# Side-chain substitutions in a minibinder against a clostridial ArsR regulator

The target was an ArsR-family transcriptional regulator from Clostridia.

Target sequence: MITMNHIETIKALGDNTRFKIIELLISHDYCVGALANNLGLTKAAVSQHLKVLRQAGIVWGEKRGYFTHYTVNKEVLKELSELFFELHKQSRVENTTCNKGCHNK

Starting binder sequence: GRRRRRRAYRRILARLRRIFRENGLNEIANLLLAVIDIIDDDDDLIGDAELEDITIDAISSGARRWRKKKKKKKQ

Co-folded model of the target and the binder:
């Protein structure tokens, strides 16, 4: 069963920039400046994307001296992978009562 | 303290944003709005020095983009 948290997580990840941010943060301990440089974006734009990811629970931030550093919540990613794998495993219910405009062959 | 400094900073940025918008410098204005949104974030995660760094980056980037557009118009 898909919860509201799963939907918000999927919405947050459904952006090219935010997905790239996740990929970078999984591999690197980056602050906003490093992310902005890597992505060719302003620091303000990256901060807005990080806010969406934080509000969805996908990343969390911590002040480390001058800069804030971000960490991916891998348990959220694990939960999504389990959800998608379960959907992949489910079989269609076979029936012969197909409506017009839909074709089961 | 910090809250008073942030309110004052926010007011300055809001005024600058309006001036830029009224003069057709929308890219700078939009970047400043993004900084204002960071100030309005209720978790106070980003410190004052980092906020200043982000602001300078926004203005510098917007100014570079504006100069590029102005140079293309003259050509």
């Amino acid at each position: 069963m898909i919860t509201m948290n799963h939907i918000e997580t999927i919405k947050a990840l459904g952006d090219n920039t935010r997905f790239k941010i996740i990929e970078l943060l999984i591999s690197h301990d980056y602050c906003v400046g490093a992310l902005a440089n890597n992505l060719g974006l302003t620091k303000a734009a990256v901060s807005q994307h990080l806010k969406v990811l934080r509000q969805a629970g996908i990343v969390w931030g911590e002040k480390r001296g001058y800069f804030t550093h971000y960490t991916v919540n891998k348990e959220v990613l694990k939960e999504l992978s389990e959800l998608f794998f379960e959907l992949h495993k489910q079989s269609r219910v076979e029936n012969t009562t197909c409506n017009k405009g839909c074709h089961n062959k | 303290g910090r809250r008073r400094r942030r309110r004052a900073y926010r007011r300055i940025l809001a005024r600058l944003r309006r001036i830029f918008r009224e003069n057709g410098l929308n890219e700078i204005a939009n970047l400043l709005l993004a900084v204002i949104d960071i100030i309005d974030d209720d978790d106070d995660l980003i410190g004052d020095a980092e906020l200043e760094d982000i602001t300078i980056d926004a203005i510098s980037s917007g100014a570079r983009r504006w100069r590029k557009k102005k140079k293309k118009k003259k050509q």

All structures, and every judgment that a change strengthened, weakened or preserved binding, were computed rather than measured.

## 1. D41->W + A49->I + E50->S

In the starting binder, D41 lay against target K51 and formed a salt bridge with target R54, while A49 touched target Y66. Binder E50 rested on target F67 and hydrogen-bonded to target T68, including its backbone. With these substitutions installed, the binder was predicted to be far inferior. No reliable complex emerged, perhaps because polar anchors on separate helices vanished together. The starting design remained the running best.

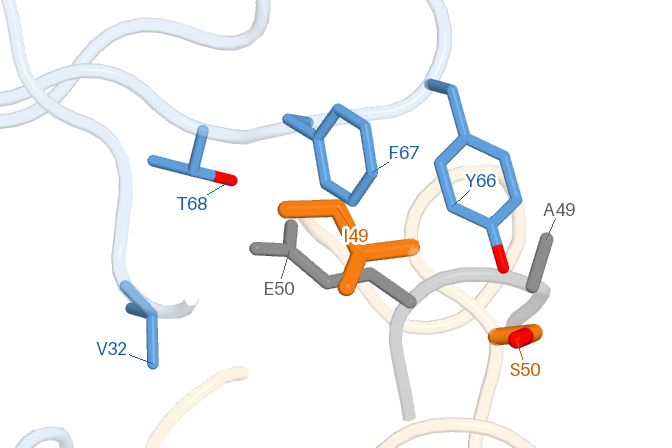
E50->S and A49->I are overlaid on the earlier pose, with old side chains gray, new ones orange, and target V32, Y66, F67 and T68 blue. Here and below, any dashes link polar atoms that lie close in one sampled model; the text follows the consensus of the predictions, so the two can differ.

## 2. L31->M + D43->N

L31, in the binder's second helix, contacted target T42, and loop residue D43 formed a salt bridge with target R54. For predicted binding, the pair was detrimental and was dropped. Both new side chains only grazed their partners. Neutral asparagine cannot form an ion pair with arginine, a plausible cause, although methionine may have contributed.

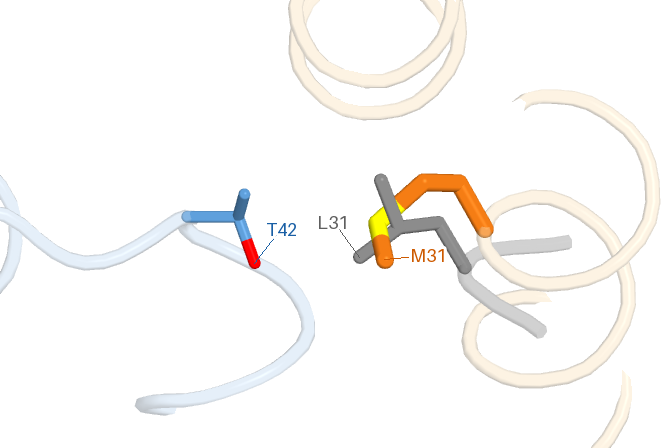
L31->M is shown beside target T42.

## 3. L31->S + E50->Y

This mutant altered binder L31, next to target T42, and binder E50, the partner of target F67 and T68. The modelled association seemed to deteriorate sharply, leaving no dependable pose. Serine offers little packing surface, and tyrosine probably could not reproduce glutamate's hydrogen bonding.

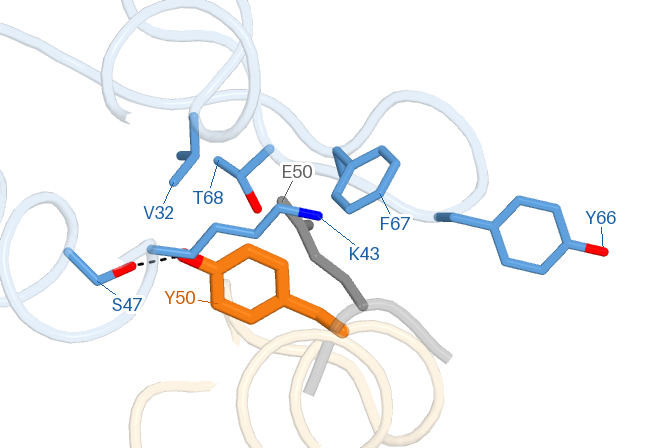
E50->Y is shown among target V32, K43, S47, Y66, F67 and T68.

## 4. V35->A + D44->P

V35, in the binder's second helix, brushed target A44, and the loop backbone at D44 hydrogen-bonded to target K63. The mutant was predicted to be a superior binder and became the running best. Both contacts persisted, while binder I38 gained packing against target Q48 and binder I54 lost it against target K43. Proline may have stiffened the loop in a suitable shape, but its effect was not separated from alanine's.

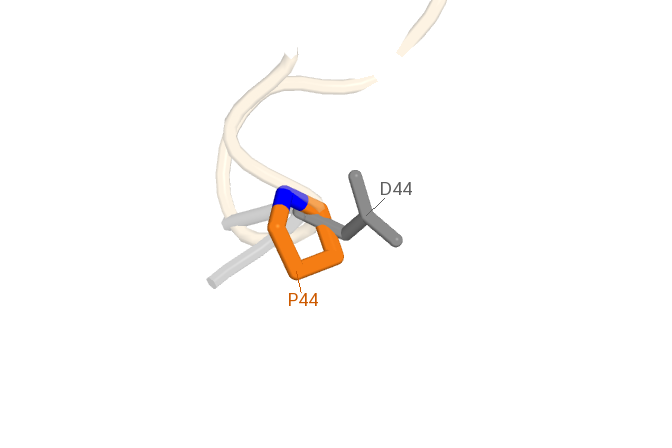
D44->P is shown with no target residue near enough to draw.

## 5. A34->T + D37->N + I38->V

Along the binder's second helix, A34 skimmed target A44 and Q48, D37 hydrogen-bonded to target Q48, and I38 lay against target A44, S47 and Q48. For computed binding, the set was beneficial, and it entered the running best. T34 now nestled against target A44 and A45, and V38 retained target A44 and Q48. N37 lost the hydrogen bond to target Q48, but binder D41 gained one. The compact, branched side chains may have fitted the target's small alanines better.

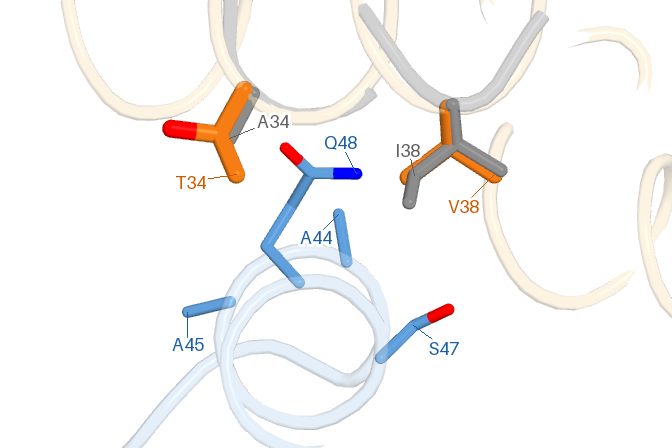
I38->V and A34->T are shown with target A44, A45, S47 and Q48.

## 6. A35->M + N37->F

Binder A35 and N37 made only glancing contact with target A44 and Q48, respectively. With both enlarged, the predicted association seemed to deteriorate greatly. M35 did pack against target A44, but F37 gained nothing, and packing was lost between binder L45 and target R54 and between binder D53 and target F67. The added bulk may have shifted the binder at the expense of distant contacts.

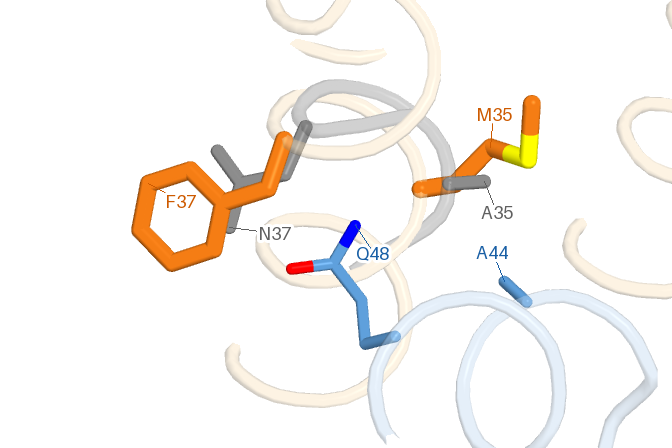
A35->M and N37->F are shown with target A44 and Q48.

## 7. L45->V + E50->F

Binder loop residue L45 sat against target R54, G61 and T68, and both its backbone and binder E50 hydrogen-bonded to T68. With these substitutions, the binder was expected to be much inferior, and it could not be placed reliably. Valine has less reach than leucine and the phenylalanine side chain lacks polar groups, so the hold on this target strand probably suffered.

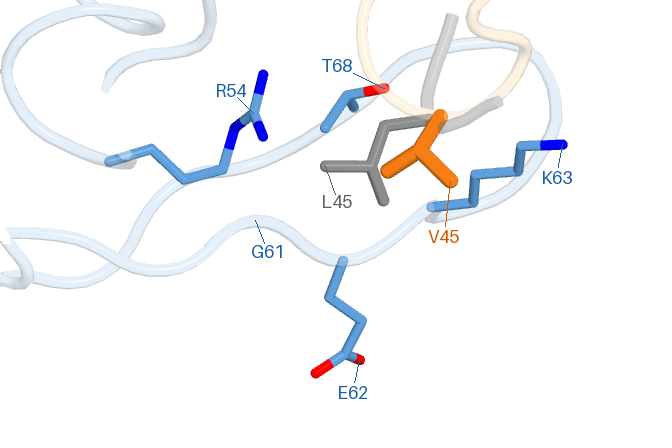
L45->V is overlaid on the earlier pose near target R54, G61, E62, K63 and T68.

## 8. A35->E + I46->N

Binder A35 lightly touched target A44, and loop residue I46 skirted target S47, K63 and T68. As far as predicted binding went, the pair was severely detrimental, with no credible complex. Such marginal contacts did not explain the loss, though the polar replacements may have disturbed the binder's own packing.

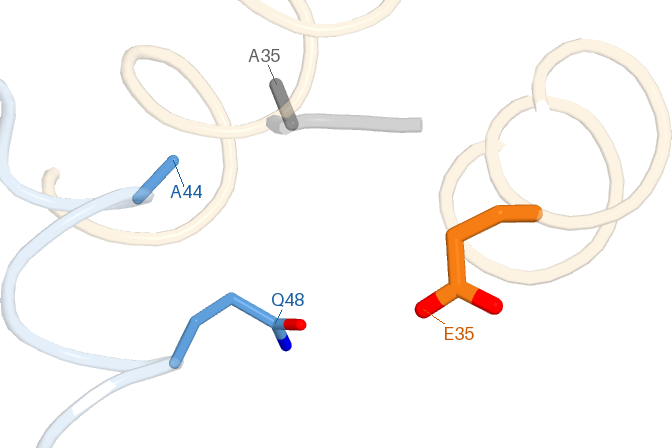
A35->E is overlaid on the earlier pose near target A44 and Q48.

## 9. R6->L + F20->Y

R6 and F20, in the binder's first helix, had no lasting contact with the target. With these substitutions, the computed association seemed to improve, and the mutant became the running best. Neither L6 nor Y20 engaged the target steadily, so contacts did not account for the gain.

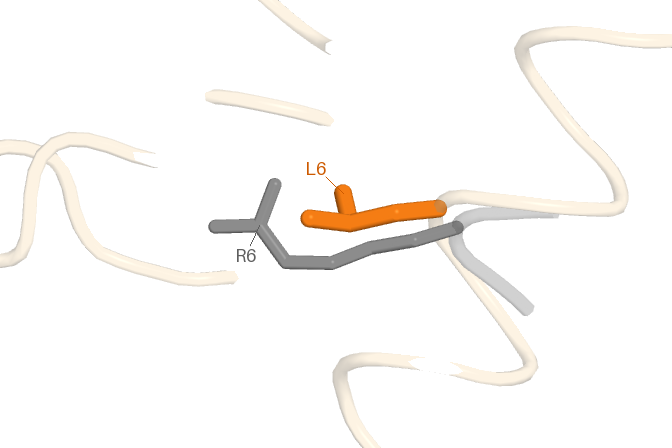
R6->L is shown with no target residue within drawing range.

## 10. L31->G + P44->V + L45->V

Binder L31 met target T42, the P44 backbone bonded to target K63, and L45 lay among target R54, G61, T68 and Y70. The mutant was predicted to be a far poorer binder and had no well-defined pose. Introducing glycine and removing proline may have loosened the helix and loop, while valine shortened a well-packed side chain.

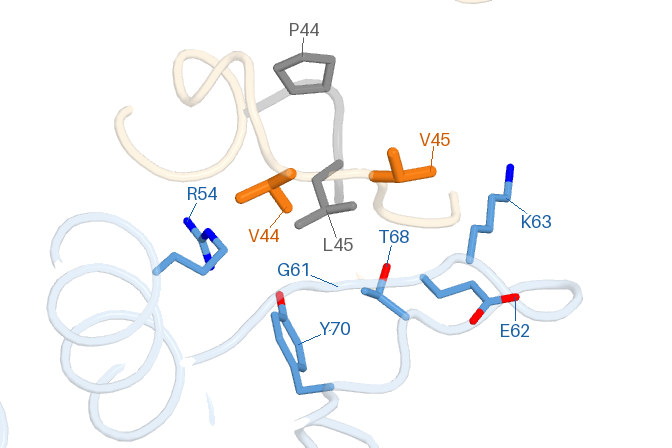
L45->V and P44->V are shown with target R54, G61, E62, K63, T68 and Y70.

## 11. L25->F + A63->K

Neither L25, in a binder loop, nor A63, in its third helix, touched the target consistently. For modelled binding, the substitutions were highly detrimental, and no trustworthy complex resulted. The interface offered no explanation, although the binder's fold may have been disturbed.

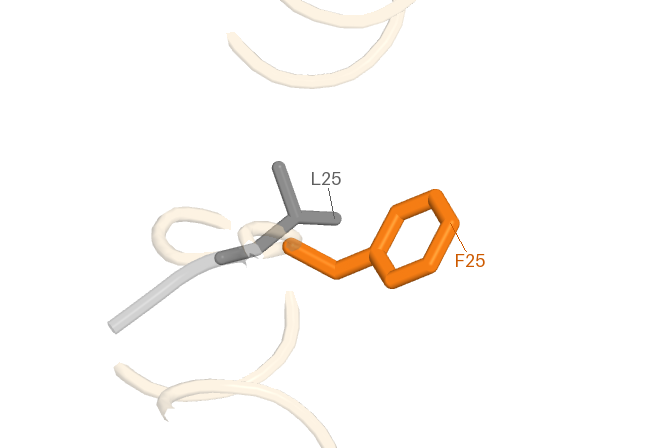
L25->F is overlaid on the earlier pose, with no target residue close enough to draw.

## 12. D57->Y + S61->Q

In the binder's third helix, D57 lay against target K43 and hydrogen-bonded to its backbone, while S61 grazed target T42. The predicted association seemed to weaken drastically, and the binder's placement became uncertain. Aspartate suits exposed backbone amides near the start of a helix, a role tyrosine was unlikely to fill.

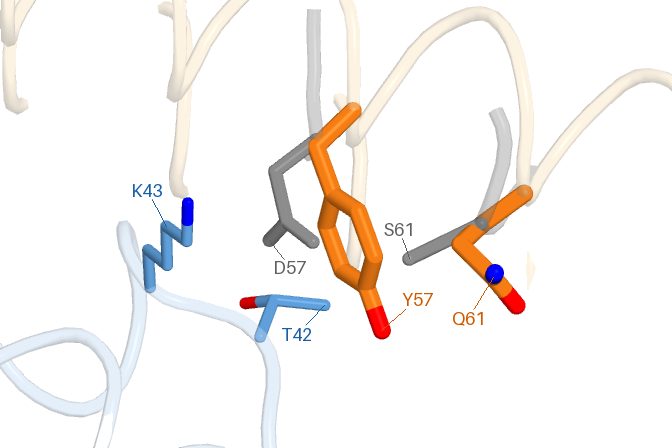
D57->Y and S61->Q are shown with target T42 and K43.

## 13. L31->M + E50->N

Binder L31 rested on target T42, and binder E50 engaged target F67 and T68. With both replaced, the binder was computed to be far inferior and lacked a reliable pose. The loss exceeded that of mutant 2, which also carried M31, suggesting that asparagine lacked the reach or charge needed at position 50. Other differences between the mutants left this tentative.

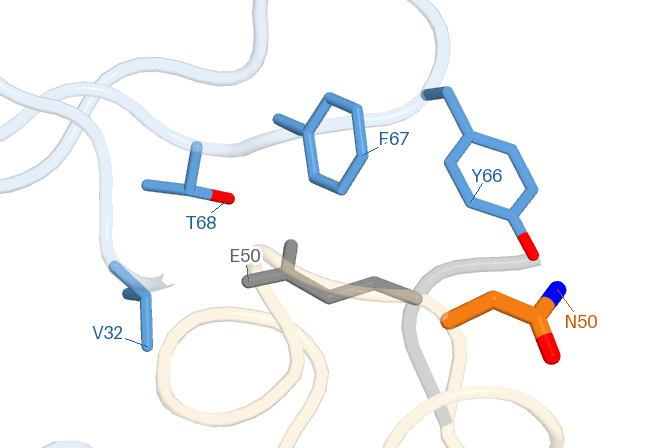
E50->N is shown with target V32, Y66, F67 and T68.

## 14. L45->Q + E50->F + I54->L

Binder L45 and E50 both held target T68, while I54, in the third helix, contacted target K43 and A44. For predicted binding, the combination was strongly detrimental, yielding no convincing complex. A polar side chain at a packing position and a nonpolar one at a hydrogen-bonding position probably mismatched both sites.

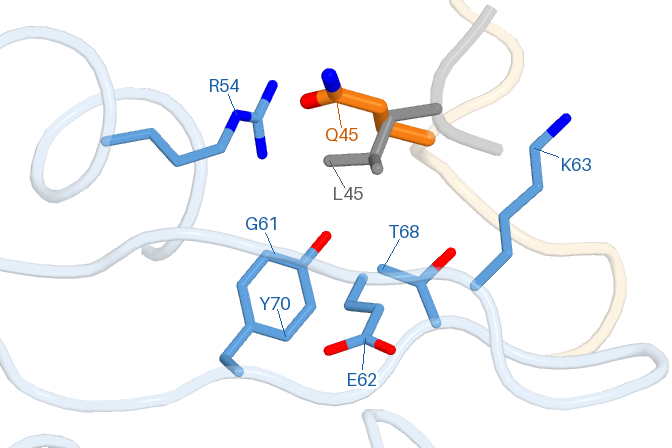
L45->Q is overlaid on the earlier pose near target R54, G61, E62, K63, T68 and Y70.

## 15. D43->E + E50->L

Binder D43 paired with target R54, and binder E50 hydrogen-bonded to target T68. The computed association seemed to deteriorate severely, and no pose could be trusted. Leucine could not supply glutamate's hydrogen bonds, and the longer acid at position 43 may have misplaced its charge.

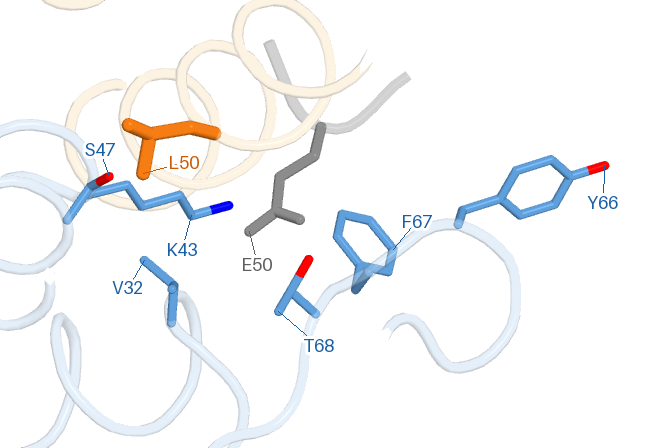
E50->L is overlaid on the earlier pose among target V32, K43, S47, Y66, F67 and T68.

## 16. N37->H + D43->Y

Binder N37 scarcely reached target Q48, whereas binder D43 formed the salt bridge to target R54. With this pair installed, the binder was expected to be much worse, and its position was unresolved. Loss of the ion pair was a likely contributor, though histidine was not tested alone.

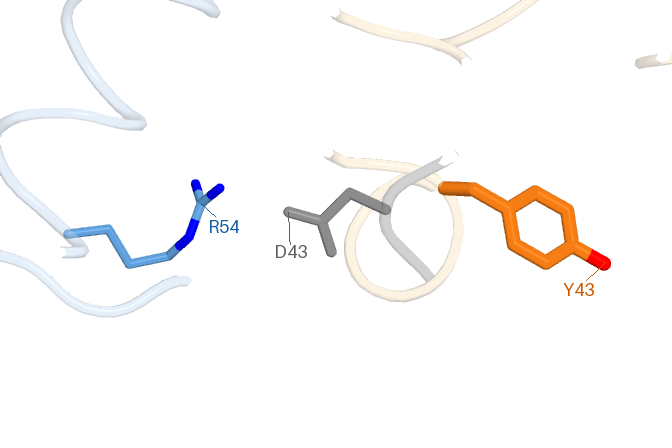
D43->Y is shown beside target R54.

## 17. D43->E + D53->P

Binder D43 paired with target R54, while D53, in the third helix, formed a salt bridge with target K43 and touched target F67. For modelled binding, the substitutions were very damaging, and no secure pose was found. Proline removed a charge and probably distorted the helix bearing binder E50, I54 and D57. The substitution shared with mutant 15, D43->E, also remained suspect.

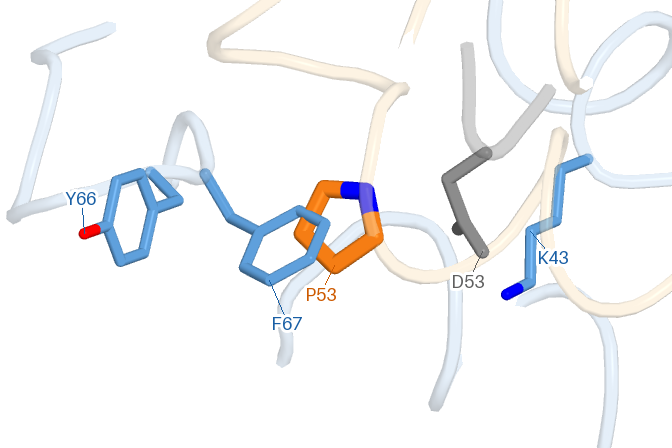
D53->P is overlaid on the earlier pose near target K43, Y66 and F67.

## 18. L45->A + E50->Q

Binder L45 covered target R54, G61, T68 and Y70, and binder E50 engaged target F67 and T68. The predicted association seemed to decline steeply. Binder A45 kept the backbone hydrogen bond to target T68 but none of the packing, and Q50 merely brushed target V32 and T68. The backbone bond apparently could not compensate for losing leucine's bulk and glutamate's carboxylate together.

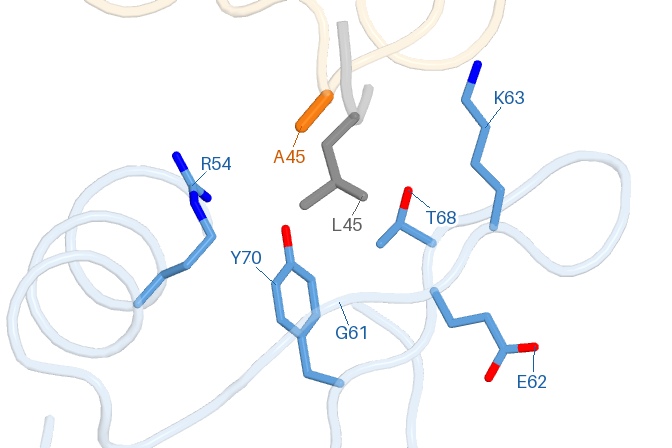
L45->A is shown with target R54, G61, E62, K63, T68 and Y70.

## What the target wanted from a binder

Mutant 9 was the overall best and was predicted to bind far better than the start. It carried R6->L + F20->Y + A34->T + V35->A + D37->N + I38->V + D44->P.

Final binder sequence: GRRRRLRAYRRILARLRRIYRENGLNEIANLLLTAINVIDDDDPLIGDAELEDITIDAISSGARRWRKKKKKKKQ

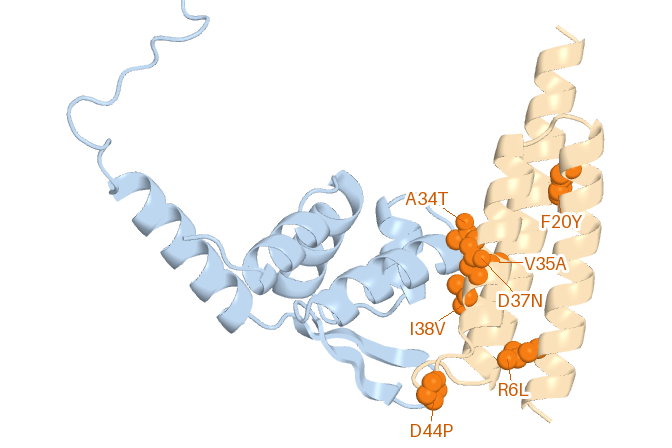
The final complex is shown with the target pale blue, the binder pale orange, and side chains that differ from the start as orange spheres.

The predictions favored leucine at binder position 45, packed among target R54, G61, T68 and Y70, and glutamate at 50, hydrogen-bonded to target T68. They also favored aspartates facing basic residues: binder D41 at target K51, D43 at target R54, and D53 and D57 at target K43.

Along the target surface from T42 to Q48, the preferred binder offered aliphatic L31 and I54 with compact T34, A35 and V38. It also placed A49 against target Y66 and had proline at loop position 44, whose backbone bonded to target K63.

The predictions disfavored every mutant that replaced binder L31, D43, L45 or E50, even conservatively. They also disfavored combinations with bulk or charge at binder position 35, aromatic rings at 37, 41 or 57, or proline at 53, and positions away from the interface could not be assumed harmless. Because substitutions always came in groups, these preferences for individual residues remained inferences.